# Fitting a nanobody to a DsrE/DsrF-like protein

A tryptophan on one of the target's strands is the landmark of this binding site, which also takes in neighbouring strands and the face of a helix. The target is a DsrE/DsrF-like family protein from Methanoregulaceae, and the binder is a 123-residue nanobody.

Target sequence: MRRTLTVTWRPRTSDPPPCAVCSDSGLAFLELLSSVIPVLERDGIGVVFGKELSGPDISTDDRGFFLNDRPLEDLLRECDRAQFICHSSRCQAFVPAVEIVRDEQGARCIRAPEMLFRKAILLSLE

Starting nanobody: EVQLLESGGGEVQPGGSLRLSCAASGFTLRIFVMSWYRQAPGKQREWVSIINFEGNTKYAESVKGRFTISRDNAKNTLYLQMSSLRAEDTAVYYCARGKGHDSLDPDEPPAYWGQGTLVTVKP

All structures and effects described here are model predictions, untested by experiment. Residues are numbered sequentially along each chain, without an antibody numbering scheme.

At the start, the binder's CDR1 loop lies along the target helix that carries Leu30, Ser34 and Glu41. In CDR2, Phe53 rests on target Phe49, Gly50 and Lys51, while CDR3 reaches the target's tryptophan, Trp9. Each mutant is made from the running best, initially the starting nanobody, and compared with it.

## 1. E54W

Does E54W hurt or help the nanobody's predicted binding?

It hurts badly. Glu54 in CDR2 forms a salt bridge with target Lys51, and with tryptophan there the complex cannot be modelled reliably. A bulky ring may fit poorly at this polar spot. The starting design stays.

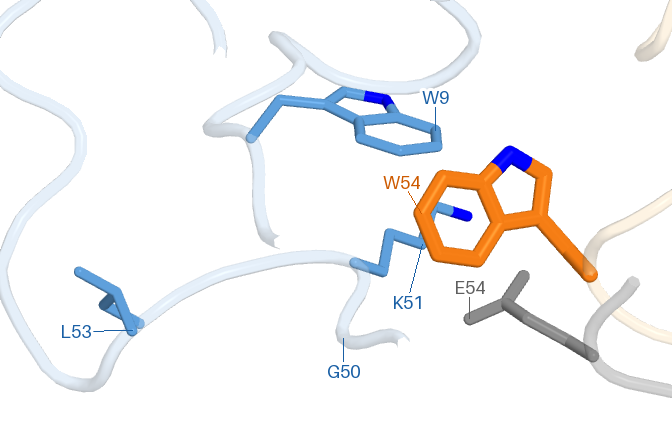
E54W near target Trp9, Gly50 and Lys51, with the old side chain in gray, the new one in orange and target residues in blue. These views use one predicted model apiece and draw its polar contacts as dashes; the discussion ignores those that don't recur across predictions.

## 2. F32K

Which direction does predicted binding move with F32K?

Sharply downward. Phe32 in CDR1 rests against target Leu30 and Ser34, whereas the lysine mutant finds no dependable placement and is dropped. A flexible, charged chain is probably a poor replacement for a flat, nonpolar ring on this helix.

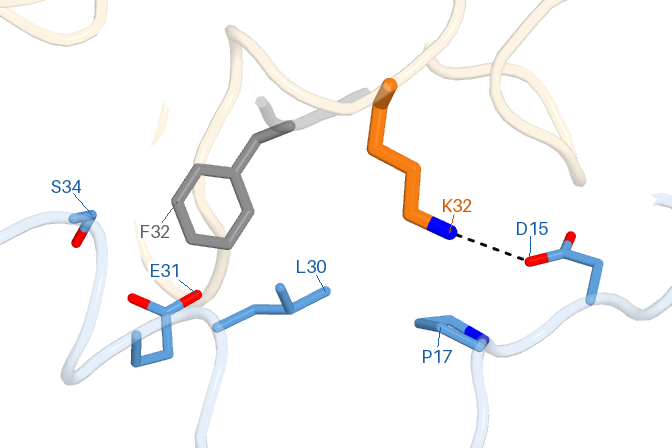
F32K beside target Leu30, Glu31 and Ser34.

## 3. F32R

Is the F32R mutant a predicted improvement over the running best?

No, it is a large step backward, and its binding geometry is uncertain. Arginine could in principle pair with the target's nearby Glu31, but that prospect apparently does not make up for the ring's packing on the helix. The binder keeps Phe32.

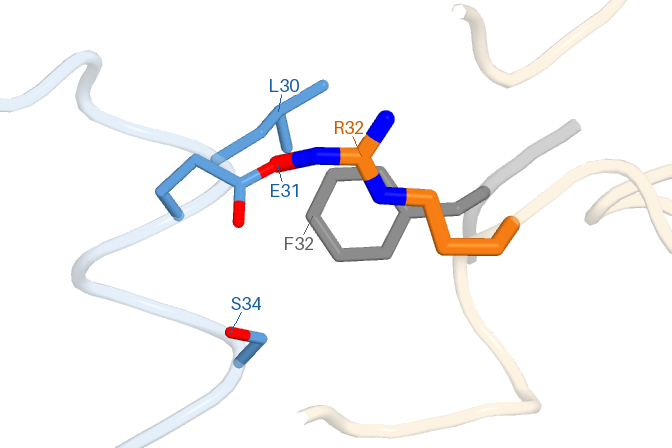
F32R with target Leu30, Glu31 and Ser34.

## 4. T28Y

After T28Y, is the binder expected to attach better than before?

No, much less well. Thr28 in CDR1 touches target Ser34 and Ile37, and it hydrogen-bonds with that serine through both its own backbone and the serine's. The tyrosine mutant cannot be placed with confidence, perhaps because such a close fit needs a small side chain. Threonine stays.

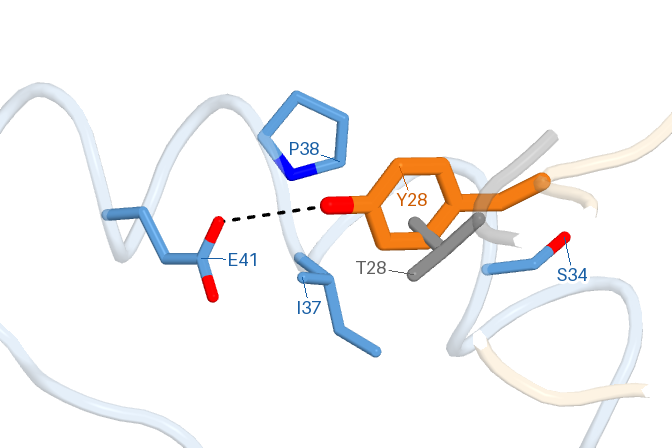
T28Y near target Ser34, Ile37, Pro38 and Glu41.

## 5. E54F

Does E54F help or hurt binding in the model?

It hurts greatly and is discarded. Phenylalanine cannot reproduce the glutamate's salt bridge to target Lys51, and no trustworthy complex emerges. Together with E54W, this suggests that binder position 54 takes aromatic bulk poorly, though it does not show that the charge is essential.

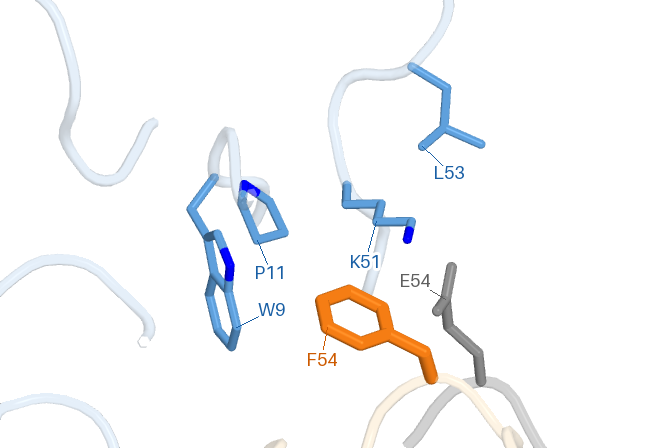
E54F among target Trp9, Pro11, Lys51 and Leu53.

## 6. R30M

Which way does computed binding go with R30M?

Steeply downward. The binder's Arg30, in CDR1, makes a salt bridge with target Glu41 and a hydrogen bond to the backbone of target Val47. Methionine has neither the charge nor the side-chain donors, which may be why the mutant has no well-defined position on the target. Arginine is retained.

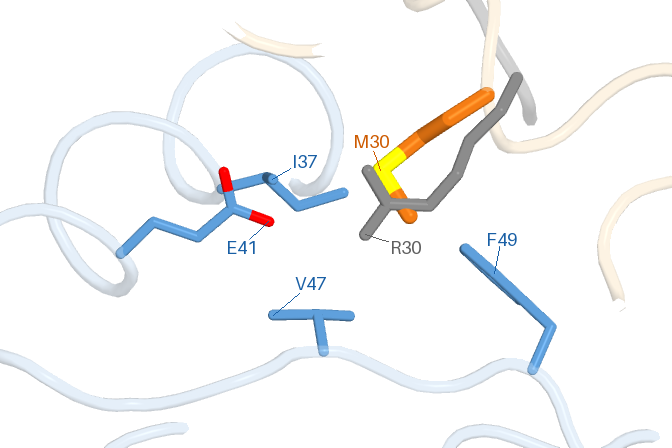
R30M with target Ile37, Glu41, Val47 and Phe49.

## 7. H101F

Does H101F improve on the running best for predicted binding?

Yes, it is an improvement. His101 in CDR3 hydrogen-bonds to target Trp9 and lies against Trp9, Pro17 and Phe49. Phenylalanine gives up the hydrogen bond, keeps those neighbours and also reaches target Pro18, Leu30 and Phe65. The binder's Ile31 gains contact with target Leu30 as well.

This pocket is lined with nonpolar side chains, so filling it with a hydrophobic ring seems worth more than the polar bond. H101F is carried forward.

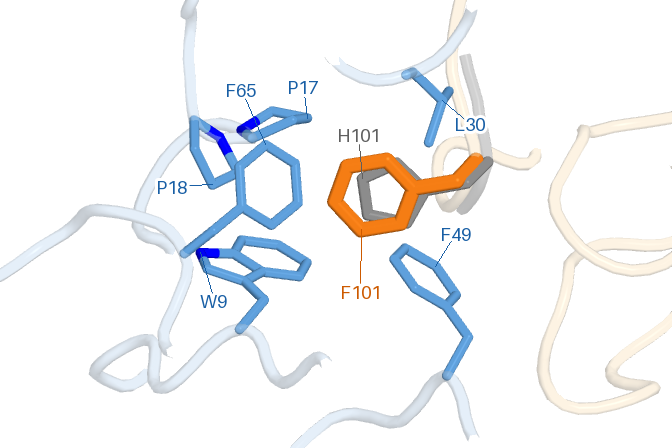
H101F among target Trp9, Pro17, Pro18, Leu30, Phe49 and Phe65.

## 8. R97K

With R97K, does the modelled binder attach better than before?

Yes, it attaches better. Arg97 in CDR3 forms a salt bridge with target Glu31, and lysine forms the same bridge. Either positive side chain complements the acid, so the contacts do not explain the gain. R97K joins H101F in the running best.

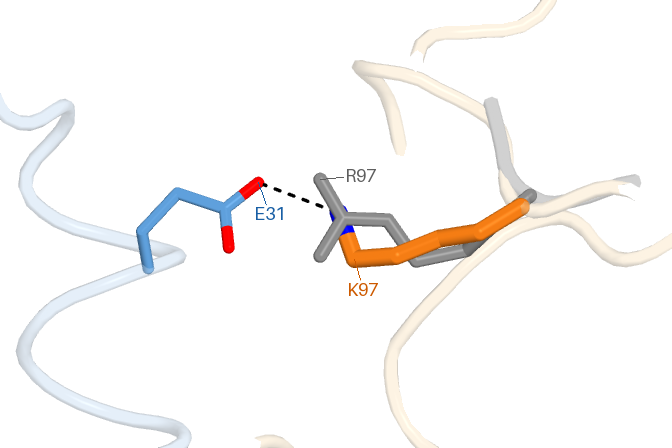
R97K opposite target Glu31.

## 9. F32Y

Is F32Y predicted to hurt or help binding?

It hurts severely. In the running best, Phe32 lies against target Leu30, Glu31 and Ser34, and adding just a hydroxyl leaves the model without a convincing complex. That group may lack room, or be buried without a partner. The substitution is not kept.

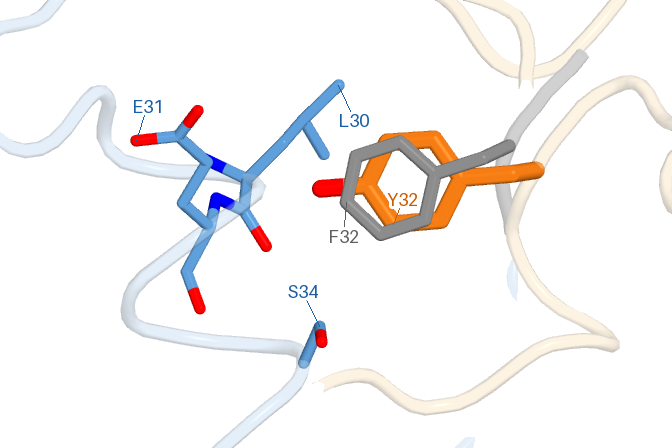
F32Y next to target Leu30, Glu31 and Ser34.

## 10. T28Y

Where does predicted binding move when T28Y is made on the current running best?

Far downward. This time the contacts can be read: the binder's Tyr28 keeps its backbone hydrogen bond to target Ser34 and still touches Ile37. It also reaches target Pro38 and Glu41, hydrogen-bonding to the latter.

However, it loses threonine's packing against the serine and the bond to the serine's backbone. That close fit appears to matter more than the new contacts, and Thr28 remains.

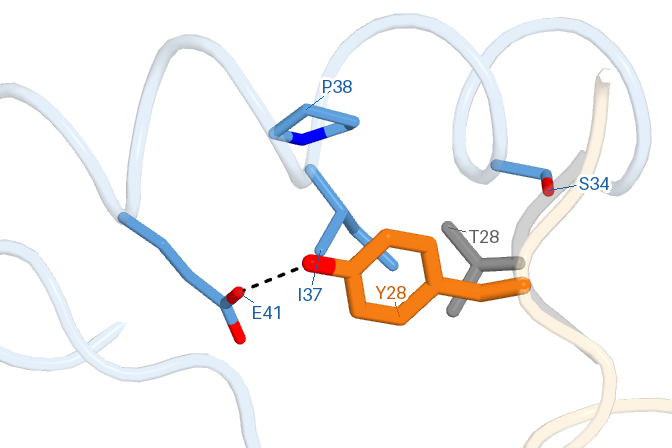
T28Y along target Ser34, Ile37, Pro38 and Glu41.

## 11. F32V

Is the F32V mutant expected to bind better than the running best?

No, it is a major setback, with no reliable arrangement on the target. Valine is nonpolar but probably too short to cover target Leu30, Glu31 and Ser34 as the ring does. Hydrophobicity alone seems insufficient, and the binder retains Phe32.

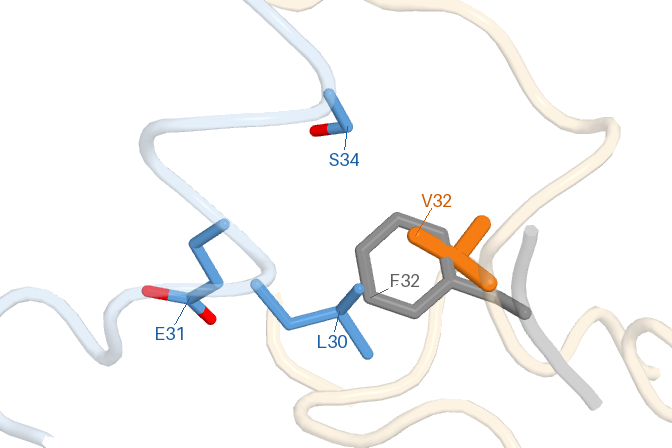
F32V facing target Leu30, Glu31 and Ser34.

## 12. D102E

After D102E, is the binder predicted to hold the target better?

No, it holds less well. Asp102 in CDR3 leans on target Trp9 and forms a salt bridge with target Lys51. Glutamate keeps the bridge and lies against the lysine but leaves the tryptophan, while the binder's Ile31 loses touch with target Leu30. With the charge unchanged, the extra length is the likely cause. Aspartate stays.

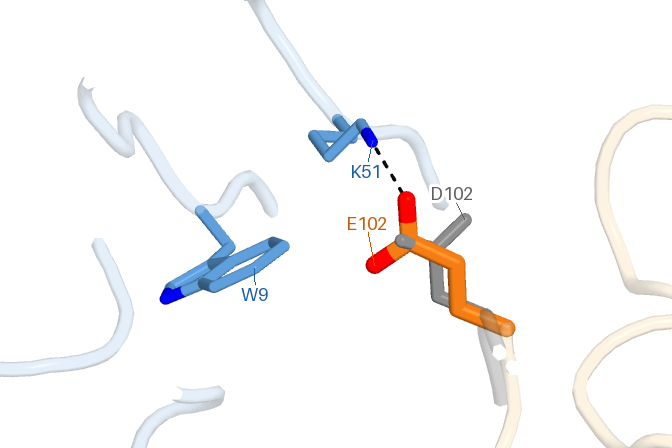
D102E with target Trp9 and Lys51.

## 13. I31F

Does I31F hurt or help computed binding?

It hurts. The binder's Ile31, in CDR1, sits among target Leu30, Ser34, Ile37 and Phe49. Phenylalanine keeps all of these and adds target Leu33, so the contacts alone do not account for the decline. The larger ring may crowd the space between helix and strand. Isoleucine is kept.

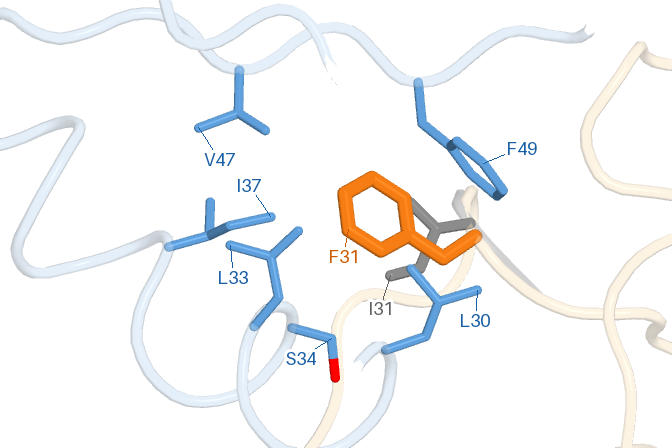
I31F amid target Leu30, Leu33, Ser34, Ile37 and Phe49.

## 14. L29F+E54Q

Which direction does predicted binding take with L29F+E54Q?

Strongly upward. Binder position 29, in CDR1, makes no lasting contact with the target as either leucine or phenylalanine. The binder's Glu54 by now only grazes target Lys51, and glutamine does the same.

The contacts therefore leave the gain unexplained. Phe29 might steady its loop from within, or a neutral polar residue might suit position 54, but neither substitution is tried alone, so neither can take the credit. Both enter the running best.

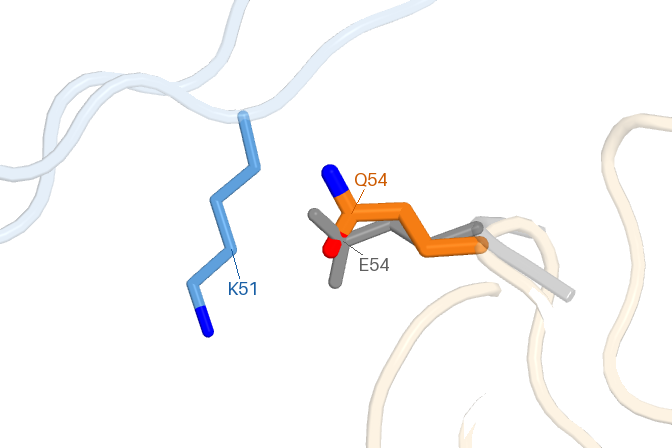
E54Q near target Lys51.

## 15. R30G+F32I

Is R30G+F32I a predicted improvement over the running best?

No, it falls far behind and yields no credible complex. Glycine removes the binder side chain that links to target Glu41 and Val47, while isoleucine replaces the ring lying on target Leu30, Glu31 and Ser34. Earlier mutants suggest that either loss could be costly, but their shares cannot be separated. Neither substitution is kept.

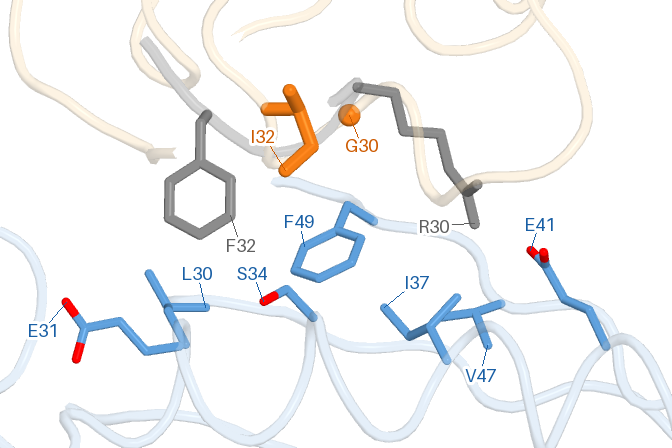
R30G+F32I with target Leu30, Glu31, Ser34, Glu41 and Val47.

## 16. F101I

After F101I, does the binder attach better in the model?

No, far less well. Isoleucine still meets target Trp9, Leu30 and Phe49 but no longer reaches Pro18 or Phe65. Elsewhere, binder Ile31 loses target Leu30, and binder Phe53 trades contact with target Lys51 for Trp9. The smaller, branched side chain probably underfills the pocket and lets the other loops shift. Phe101 stays.

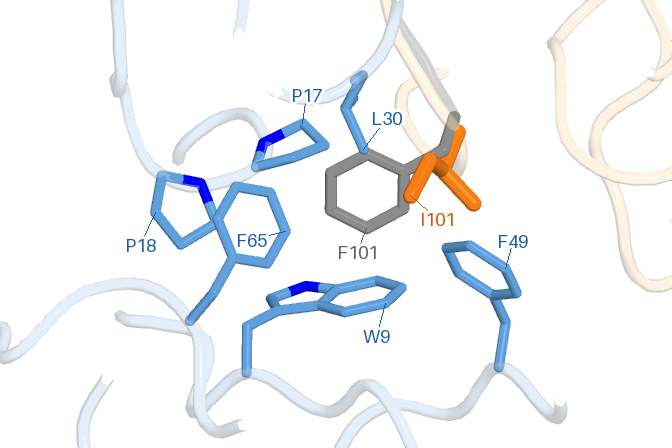
F101I among target Trp9, Pro18, Leu30, Phe49 and Phe65.

## 17. D102R

Is D102R expected to help or hurt binding?

It hurts heavily. The binder's Asp102 touches target Trp9 and Lys51 and pairs with the lysine's charge. The arginine mutant cannot be positioned reliably, plausibly because it brings a long, positive side chain up to another positive one. The running best is unchanged.

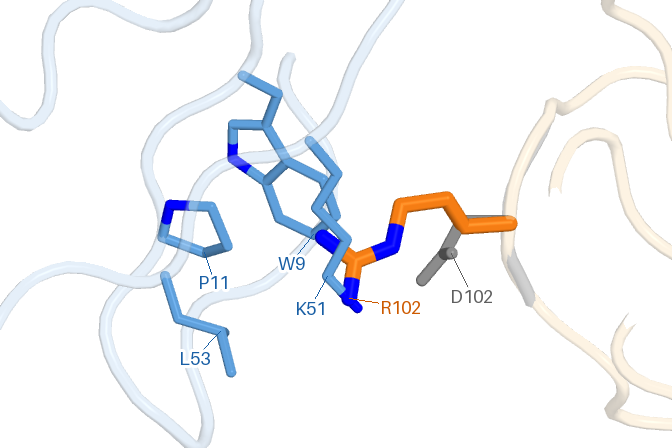
D102R laid onto the earlier design's pose, near target Trp9, Pro11, Lys51 and Leu53.

## What this target wants

The best design overall carries L29F+E54Q+R97K+H101F. It is predicted to bind far better than the starting nanobody, and its interface is modelled with confidence.

Final nanobody: EVQLLESGGGEVQPGGSLRLSCAASGFTFRIFVMSWYRQAPGKQREWVSIINFQGNTKYAESVKGRFTISRDNAKNTLYLQMSSLRAEDTAVYYCAKGKGFDSLDPDEPPAYWGQGTLVTVKP

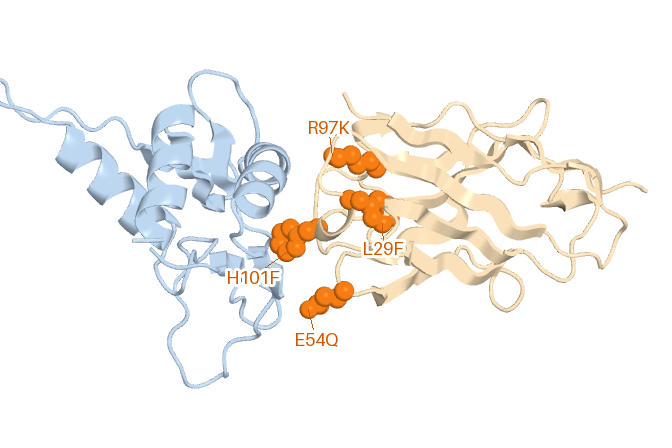
The whole final complex, with the target in pale blue, the binder in pale orange and the side chains that differ from the start as orange spheres.

The predictions favor a closely fitted nonpolar centre. At binder position 101, phenylalanine suits the pocket around target Trp9, Phe49 and Phe65 better than histidine or isoleucine. Along the target helix, the preferred binder residues are the small, hydrogen-bonding Thr28, the branched Ile31 and the plain ring of Phe32. The binder's Phe53 covers the target strand from Phe49 to Lys51, although no alternative is tried there.

Around that centre, they favor complementary charges: binder Arg30 for target Glu41, binder Lys97 for target Glu31, and the binder's short Asp102 for target Lys51. The binder's Phe29 and Gln54 are favored as a pair, despite having little direct contact with the target.

In the binder, the predictions argue against tyrosine at 28, phenylalanine at 31, aromatic bulk at 54, a longer or positive side chain at 102, and giving up Arg30 or Phe32. On this surface, a larger side chain can touch more of the target and still weaken predicted binding.